VQEYNVAQILVPVAEDASAEQKAAARGKAESLLKQVQGGADFAKLARDSSGAPEAAQGGELGLRPIGRLPAQFANAVVDLKPGQVVDQVIESPAGFHVLKLVD Target, Chaperone SurA, PpiC domain, from Ralstonia nicotianae: the sequence opening this line, which may be one domain of the full protein.

Starting binder, a nanobody numbered sequentially along the chain: QVQLQESGGGLVQPGGSLRLSCAASGSTDFINAMGWYRQPPGKQREWVATILYSGTTSYADSVKGRFAISRDNAKNTVYLQMNDLKPEDTAVYYCNAYTLMGISWGQGTQVTVSS

Computed backbone of the complex, before any changes:
């Protein structure tokens, strides 16, 4: 069974937030993505900046089969190699996500 | 959507124990974490415990050593074992689920610790 360990940094924003609030959250997420792409430690950024429950674990979601990932996450990571970061911010009802394939 | 149903609340004497259950149904494939919160009478809701998909658990300081969160993956059910209960543990206990796409909450179950 093929399993994936994806890590995330979540910048949370309410689904009903104003366009300005969402743009600010997207900008923060895009800044975090640029930092990781520039070599920043993903796990440290997750611990410091992520609003998700797994932030303290470096953002790691834990090994799971592809069917336990939403299609947006699965499609973004399925062709990556371990250590690679998804090259765009992902939007969801929970906010904006920076994703990395750990394993 | 994830739907959550709590059970196991009730009246108990100080020093006693209760086990709360929270069964998840619906779109449970994307649950990333489940947890328990409580709302004491006249106070704001406060965090109690969380269990991640990985199995890692965490607890509020006020309940460490007395409460234990656990999970049965086959049943999509989370438990909160509450031991050595005190009057200040009296609250409505809420289960929640963090999915990768949002948060779901249960309706709550009353726990009353009284002589």
């Amino acid at each position: 069974v093929q399993e994936y360990n994806v890590a995330q940094i979540l910048v949370p924003v309410a689904e009903d937030a104003s366009a300005e609030q969402k743009a600010a959250a997207r900008g923060k997420a895009e800044s975090l993505l640029k930092q990781v792409q520039g070599g920043a430690d993903f796990a440290k950024l997750a611990r410091d900046s992520s609003g998700a429950p797994e932030a303290a674990q470096g953002g790691e979601l834990g090994l799971r089969p592809i069917g336990r990932l939403p299609a947006q996450f699965a499609n973004a990571v399925v062709d990556l190699k371990p250590g690679q970061v998804v090259d765009q911010v992902i939007e969801s009802p929970a906010g904006f996500h920076v994703l990395k394939l750990v394993d | 959507q994830v739907q959550l149903q709590e059970s196991g609340g009730g009246l108990v004497q100080p020093g006693g124990s209760l086990r709360l259950s929270c069964a998840a149904s619906g779109s449970t494939d994307f649950i990333n974490a489940m947890g328990w919160y409580r709302q004491p009478p006249g106070k704001q809701r406060e965090w109690v415990a969380t269990i991640l998909y990985s199995g890692t658990t965490s607890y509020a300081d006020s309940v460490k050593g007395r409460f234990a969160i656990s999970r049965d993956n086959a049943k999509n059910t989370v438990y909160l074992q509450m031991n050595d209960l005190k009057p200040e543990d009296t609250a409505v206990y809420y289960c929640n689920a963090y999915t990768l796409m949002g948060i779901s909450w249960g309706q709550g179950t009353q726990v009353t610790v009284s002589s």

Every structure and every effect on binding described here was computed by a structure prediction model; none was measured in a laboratory.

## Candidate 1: D29Q + I31L + L100K

This candidate carried three substitutions in the binder. In CDR1, D29 had only grazed the target's R68, and I31 had just reached R64. In CDR3, L100 had sat against the target's L61, P70 and F73.

The D29Q + I31L + L100K variant was predicted to bind the target much worse, so the reference stayed as it was. The model placed none of the three new side chains reliably. A likely factor was K100, which brought a charge to a greasy patch, but the three changes were not separated.

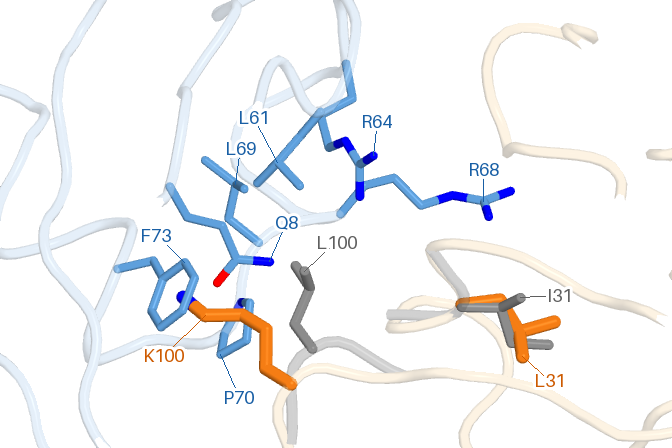
L100K and I31L laid onto the earlier design's pose, with the old side chains in gray, the new ones in orange and target residues including L61, R64, P70 and F73 in blue. The close-ups each come from a single predicted structure, whose polar contacts are dashed; the discussion ignores those that don't recur across predictions.

## Candidate 2: M101F

M101, in CDR3, had rested on the target's P70, S92 and P93. The substitution exchanged its flexible, greasy chain for an aromatic ring.

I'd call M101F neutral for binding the target, as far as the prediction goes, and it was not carried forward. F101 met the same three residues, which fits the unchanged result: both side chains are large and nonpolar.

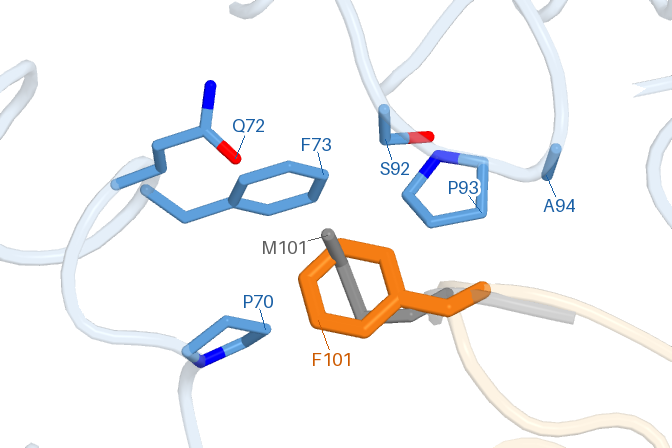
M101F beside the target's P70, F73, S92, P93 and A94.

## Candidate 3: D29Y + Y53R

D29 had made slight contact with the target's R68. Y53, in CDR2, had lain against the target's R64.

Seemingly, the D29Y + Y53R variant's predicted affinity for the target was far lower than that of the reference, which was kept. No dependable contacts could be read for either new residue. R53 would have set one positive charge near another, at R64, a plausible cause, though D29Y may have contributed.

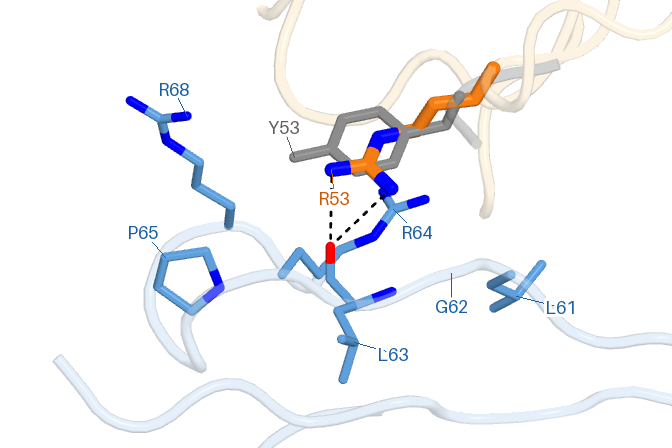
Y53R near the target's L61, L63, R64 and R68.

## Candidate 4: A33P + Y98L + L100I

A33 in CDR1 and Y98 in CDR3 had both touched the target's P53, while L100 had filled the space beside L61, P70 and F73.

When introduced into this binder, A33P + Y98L + L100I was predicted to impair binding severely, and the reference was retained. The modelled interface was too uncertain to give contacts for the new residues. Y98L removed both an aromatic ring and a hydroxyl, which may have mattered, but the harm cannot be divided among the three.

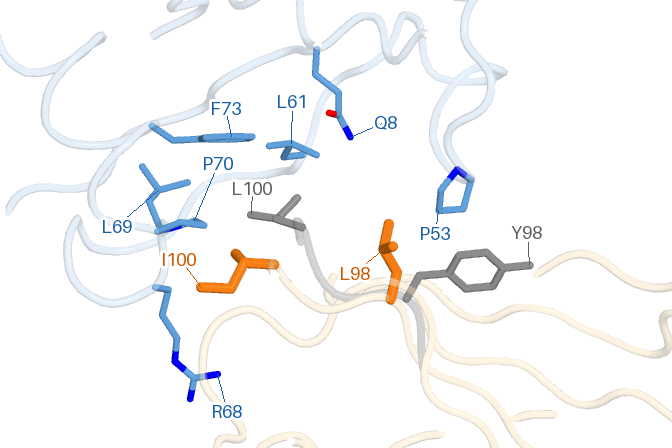
L100I and Y98L laid onto the earlier design's pose, near the target's P53, L61, P70 and F73.

## Candidate 5: L52D + Y98V

L52, in CDR2, had covered the target's P53, E54 and Q57. Y98 had shared the contact with P53.

It seems from the predictions that L52D + Y98V, when placed in the reference, was strongly unfavorable to binding; the reference did not change. Neither new side chain had a trustworthy position. D52 probably suited the site poorly, since it replaced a greasy chain with a negative charge near the target's own negative E54. Y98V could also have cost binding.

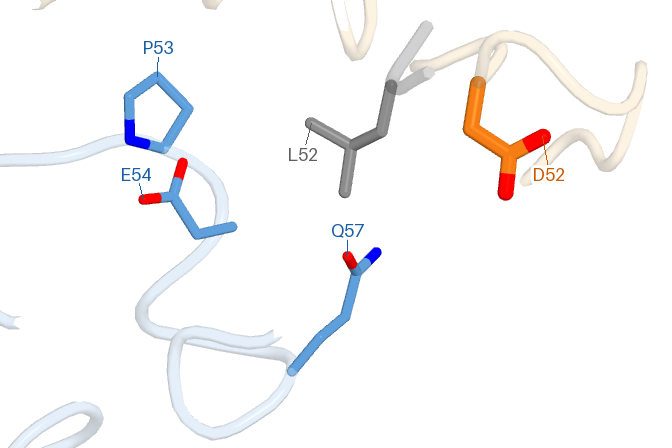
L52D near the target's P53, E54 and Q57.

## Candidate 6: N32E + Y53F + M101F

N32, in CDR1, had hydrogen-bonded to the target's E54 and R64. Y53 had also met R64, and M101 had contacted P70, S92 and P93.

Predicted binding after N32E + Y53F + M101F was weaker, and the reference was kept. The new contacts were not resolved with confidence. M101F had looked neutral alone, so the loss more likely came from N32E, Y53F or the combination; the contacts do not show which.

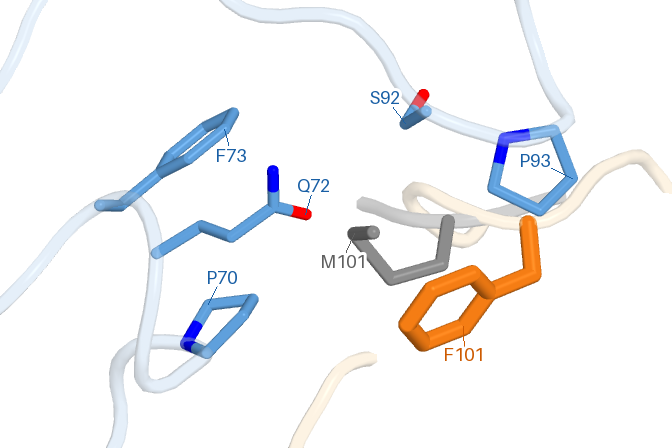
M101F beside the target's P70, F73, S92 and P93.

## Candidate 7: D29T + F30Q + L52E

Here D29 had skimmed R68, F30 in CDR1 had leaned on the target's R68, L69 and P70, and L52 had covered P53, E54 and Q57.

The D29T + F30Q + L52E variant was predicted to bind the target worse, and it was set aside. None of the replacements received a firm placement. Two nonpolar contact residues had become polar or charged, a likely handicap, although their separate effects stayed unknown.

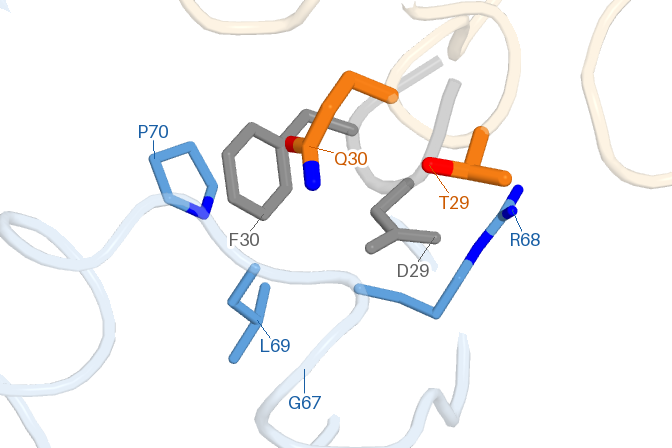
F30Q and D29T near the target's G67, R68, L69 and P70.

## Candidate 8: F30H + T56N + Y98R

F30 had contacted R68, L69 and P70; T56, in CDR2, had only brushed the target's Q57; and Y98 had touched P53.

I'd call F30H + T56N + Y98R a loser for binding the target, in the model's estimate, so the reference stood. The new side chains could not be located reliably. Y98R gave up an aromatic ring for a charged chain beside a proline, one possible reason among the three changes.

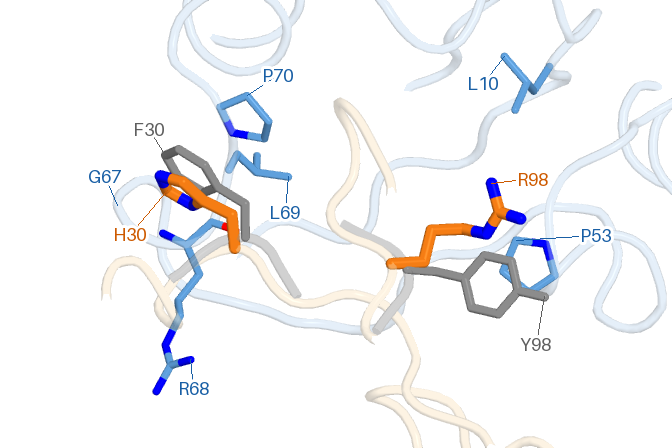
F30H and Y98R near the target's L10, P53, R68, L69 and P70.

## Candidate 9: Y53I

This single substitution replaced Y53, the CDR2 residue lying against the target's R64, with a branched aliphatic chain.

Seemingly, the Y53I variant's predicted affinity for the target was lower than that of the reference, which remained in use. I53 had no well-defined contacts. Isoleucine is greasy but lacks tyrosine's aromatic ring and hydroxyl, so it probably made a poorer partner for a charged arginine.

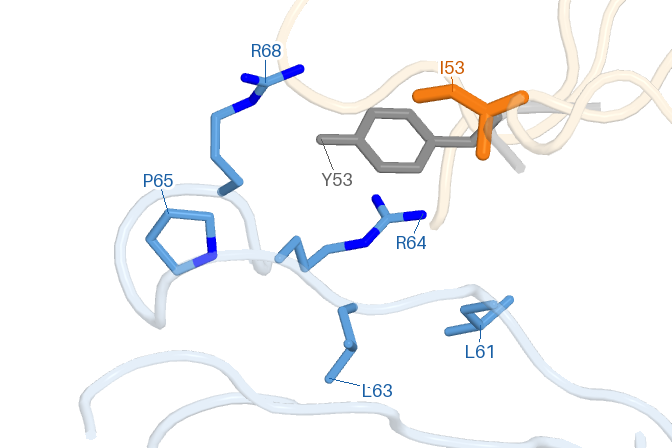
Y53I near the target's L61, L63, R64 and R68.

## Candidate 10: F30D + Y53Q

F30 had rested on R68, L69 and P70, and Y53 on R64. Both aromatic rings were removed together.

When introduced into this binder, F30D + Y53Q was predicted to impair binding greatly, and the reference was unchanged. The model offered no secure contacts for D30 or Q53. A negative charge at position 30 might have attracted R68, but evidently did not make up for the lost rings; the two losses cannot be weighed separately.

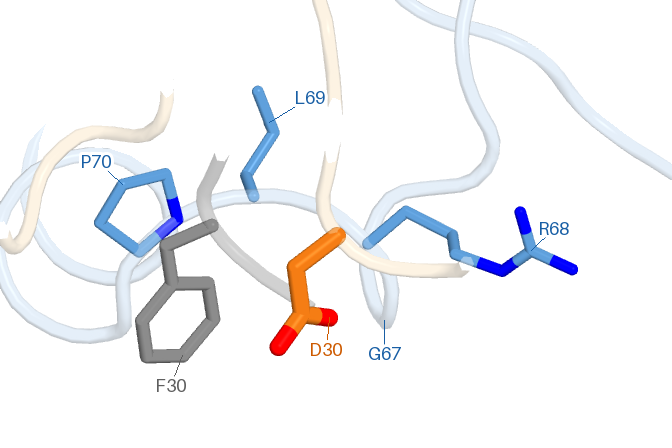
F30D near the target's G67, R68, L69 and P70.

## Candidate 11: L52R

L52 had covered the target's P53, E54 and Q57, and this substitution tested a positive charge there on its own.

It seems from the prediction that L52R, when placed in the reference, was highly unfavorable to binding, and it was not adopted. R52 was left without a reliable placement. Any attraction to E54 apparently failed to repay the loss of leucine's compact, nonpolar contact.

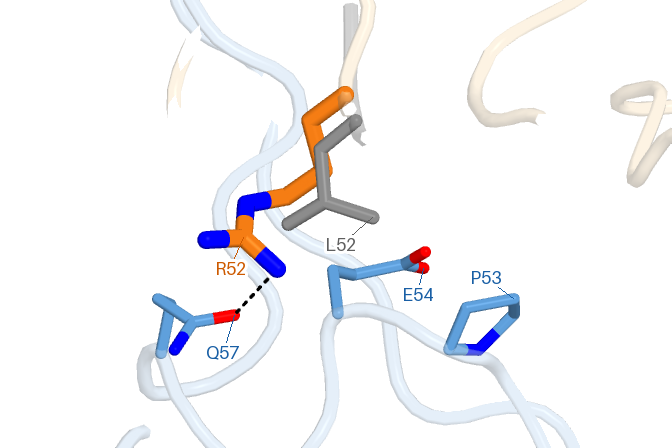
L52R near the target's P53, E54 and Q57.

## Candidate 12: M101L

M101 had been in contact with P70, S92 and P93. Leucine kept the position nonpolar but gave it a shorter, branched chain.

Predicted binding after M101L was stronger, and the substitution was carried forward into a new reference. L101 still met P70, and its backbone gained a hydrogen bond with the backbone of the target's A94, while the contacts with S92 and P93 dropped out. The added hydrogen bond may explain the gain.

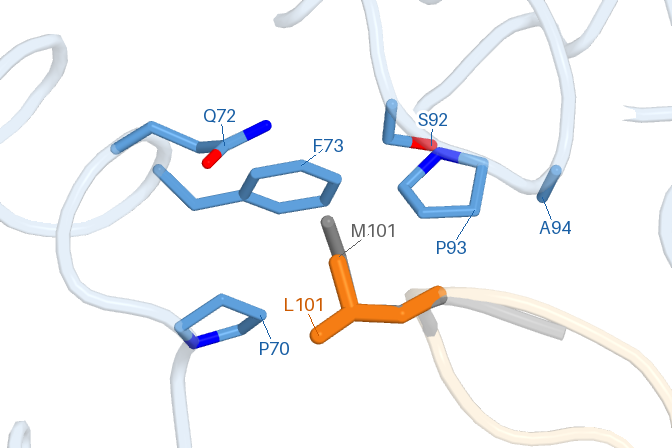
M101L beside the target's P70, F73, S92, P93 and A94.

## Candidate 13: F30A + Y53K + L100Y

Built on the M101L reference, this candidate changed F30, which had met R68, L69 and P70; Y53, which had met R64; and L100, which had met L61, P70 and F73.

The F30A + Y53K + L100Y variant was predicted to bind the target much worse, so the M101L reference stayed. No new contact could be assigned with confidence. Y53K placed a positive charge near R64, a probable burden, but the other two changes may have added to it.

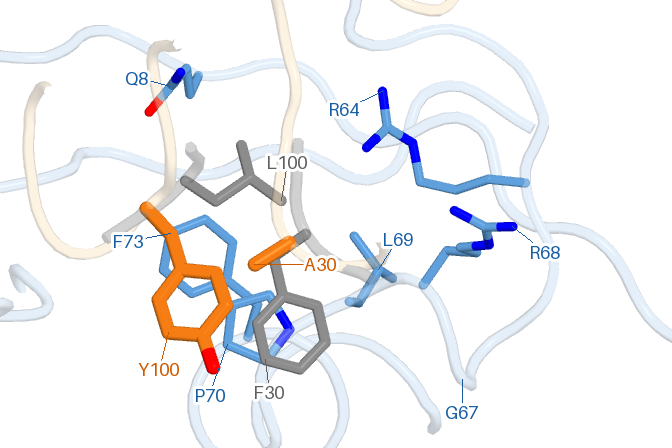
L100Y and F30A laid onto the earlier design's pose, near the target's R68, L69, P70 and F73.

## Candidate 14: F30Y + S54T + I103R

F30 had contacted R68, L69 and P70. S54, in CDR2, and I103, in CDR3, had held no steady contact with the target.

I'd call F30Y + S54T + I103R a winner for binding the target, by prediction, and all three substitutions joined the reference. Y30 kept the same three contacts, T54 lightly met L61 and G62, and R103 remained clear of the target. These small changes do not fully explain the gain, nor do they show which substitution supplied it.

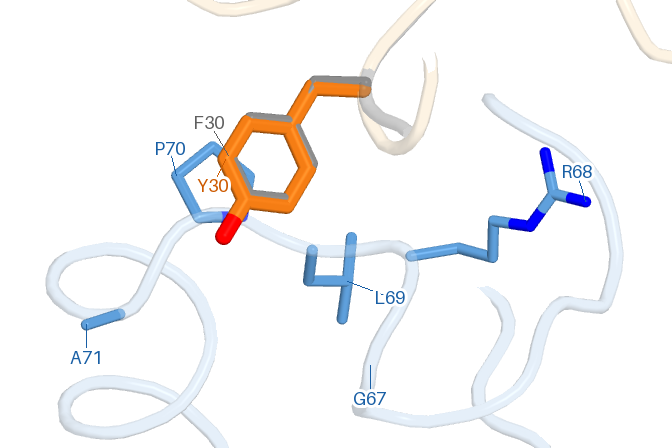
F30Y near the target's G67, R68, L69, P70 and A71.

## Candidate 15: L52G + L100R

In the updated reference, L52 touched P53 and E54, and L100 still sat against L61, P70 and F73.

Seemingly, the L52G + L100R variant's predicted affinity for the target was far lower than that of the reference, which was kept. Neither replacement had a dependable position. Glycine removed a greasy side chain and arginine put a charge in a nonpolar patch; either could have hurt.

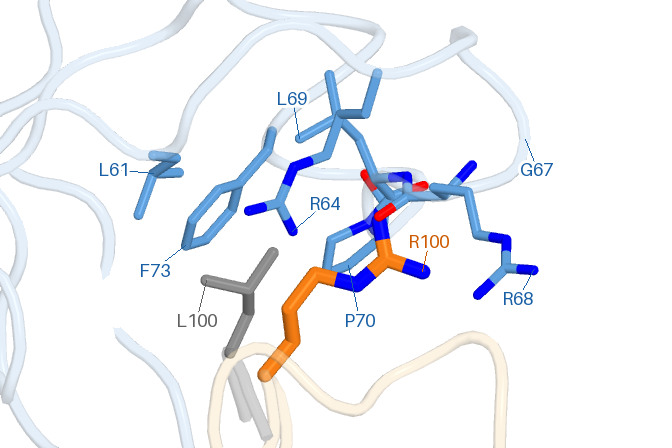
L100R laid onto the earlier design's pose, near the target's L61, R68, P70 and F73.

## Candidate 16: N32D + G102L

N32 had hydrogen-bonded to E54 and R64, and G102, in CDR3, had come just within reach of A94.

When introduced into this binder, N32D + G102L was predicted to improve binding, and both substitutions were carried forward. D32 formed a salt bridge with the target's R64, despite lying near the like charge of E54. L102 made light contact with P93 and A94. Elsewhere, Y98 gained a hydrogen bond to Q8 and a contact with L10, and L101 reached F73. The salt bridge is a plausible contributor, but the pair was not separated.

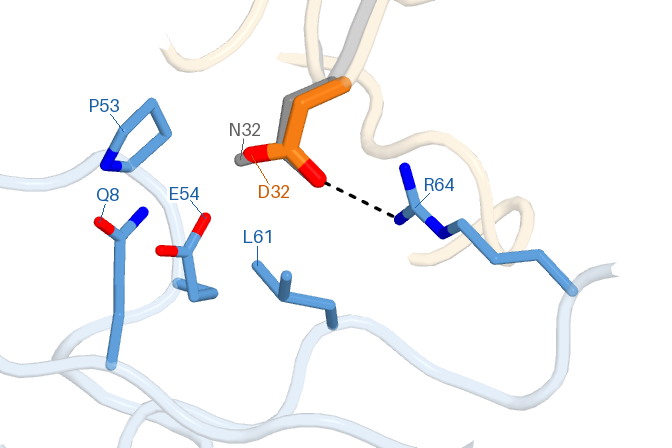
N32D near the target's Q8, P53, E54, L61 and R64.

## The final design

The last reference was the best design overall, combining M101L, F30Y, S54T, I103R, N32D and G102L. It was predicted to bind far better than the starting binder, with moderate confidence in its modelled interface.

Final binder: QVQLQESGGGLVQPGGSLRLSCAASGSTDYIDAMGWYRQPPGKQREWVATILYTGTTSYADSVKGRFAISRDNAKNTVYLQMNDLKPEDTAVYYCNAYTLLLRSWGQGTQVTVSS

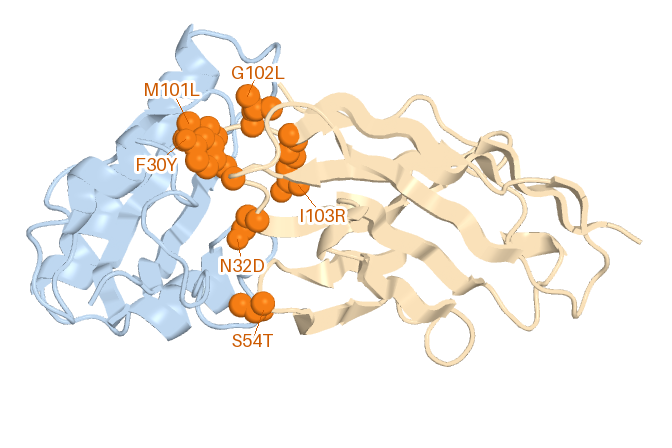
The whole final complex, with the target in pale blue, the binder in pale orange and the side chains that differ from the start as orange spheres.

## What this target wants from a binder

The predictions favor a nonpolar core in CDR3. L100 faces L61, P70 and F73, and every replacement tried there accompanied a loss, though always alongside other changes. At position 101, leucine was favored over methionine, while phenylalanine was merely tolerated.

In CDR2, leucine is favored at position 52 against P53 and E54. L52R did great harm alone, and the acidic and glycine versions failed in company. Tyrosine is favored at 53 beside R64: Y53I lost binding alone, and no combination that changed this residue helped.

In CDR1, an aromatic residue is favored at position 30, against R68, L69 and P70. Tyrosine appeared in an improved combination, whereas the small, polar and acidic replacements all came with losses. At 32, aspartate can pair with R64; glutamate appeared only in a weaker combination, so its own effect is unknown.

Y98 is best kept for its contacts with Q8, L10 and P53, although its replacements were never tested alone. Overall, the predictions advise against charges at positions 52 and 100, and against positive charge at 53, near R64.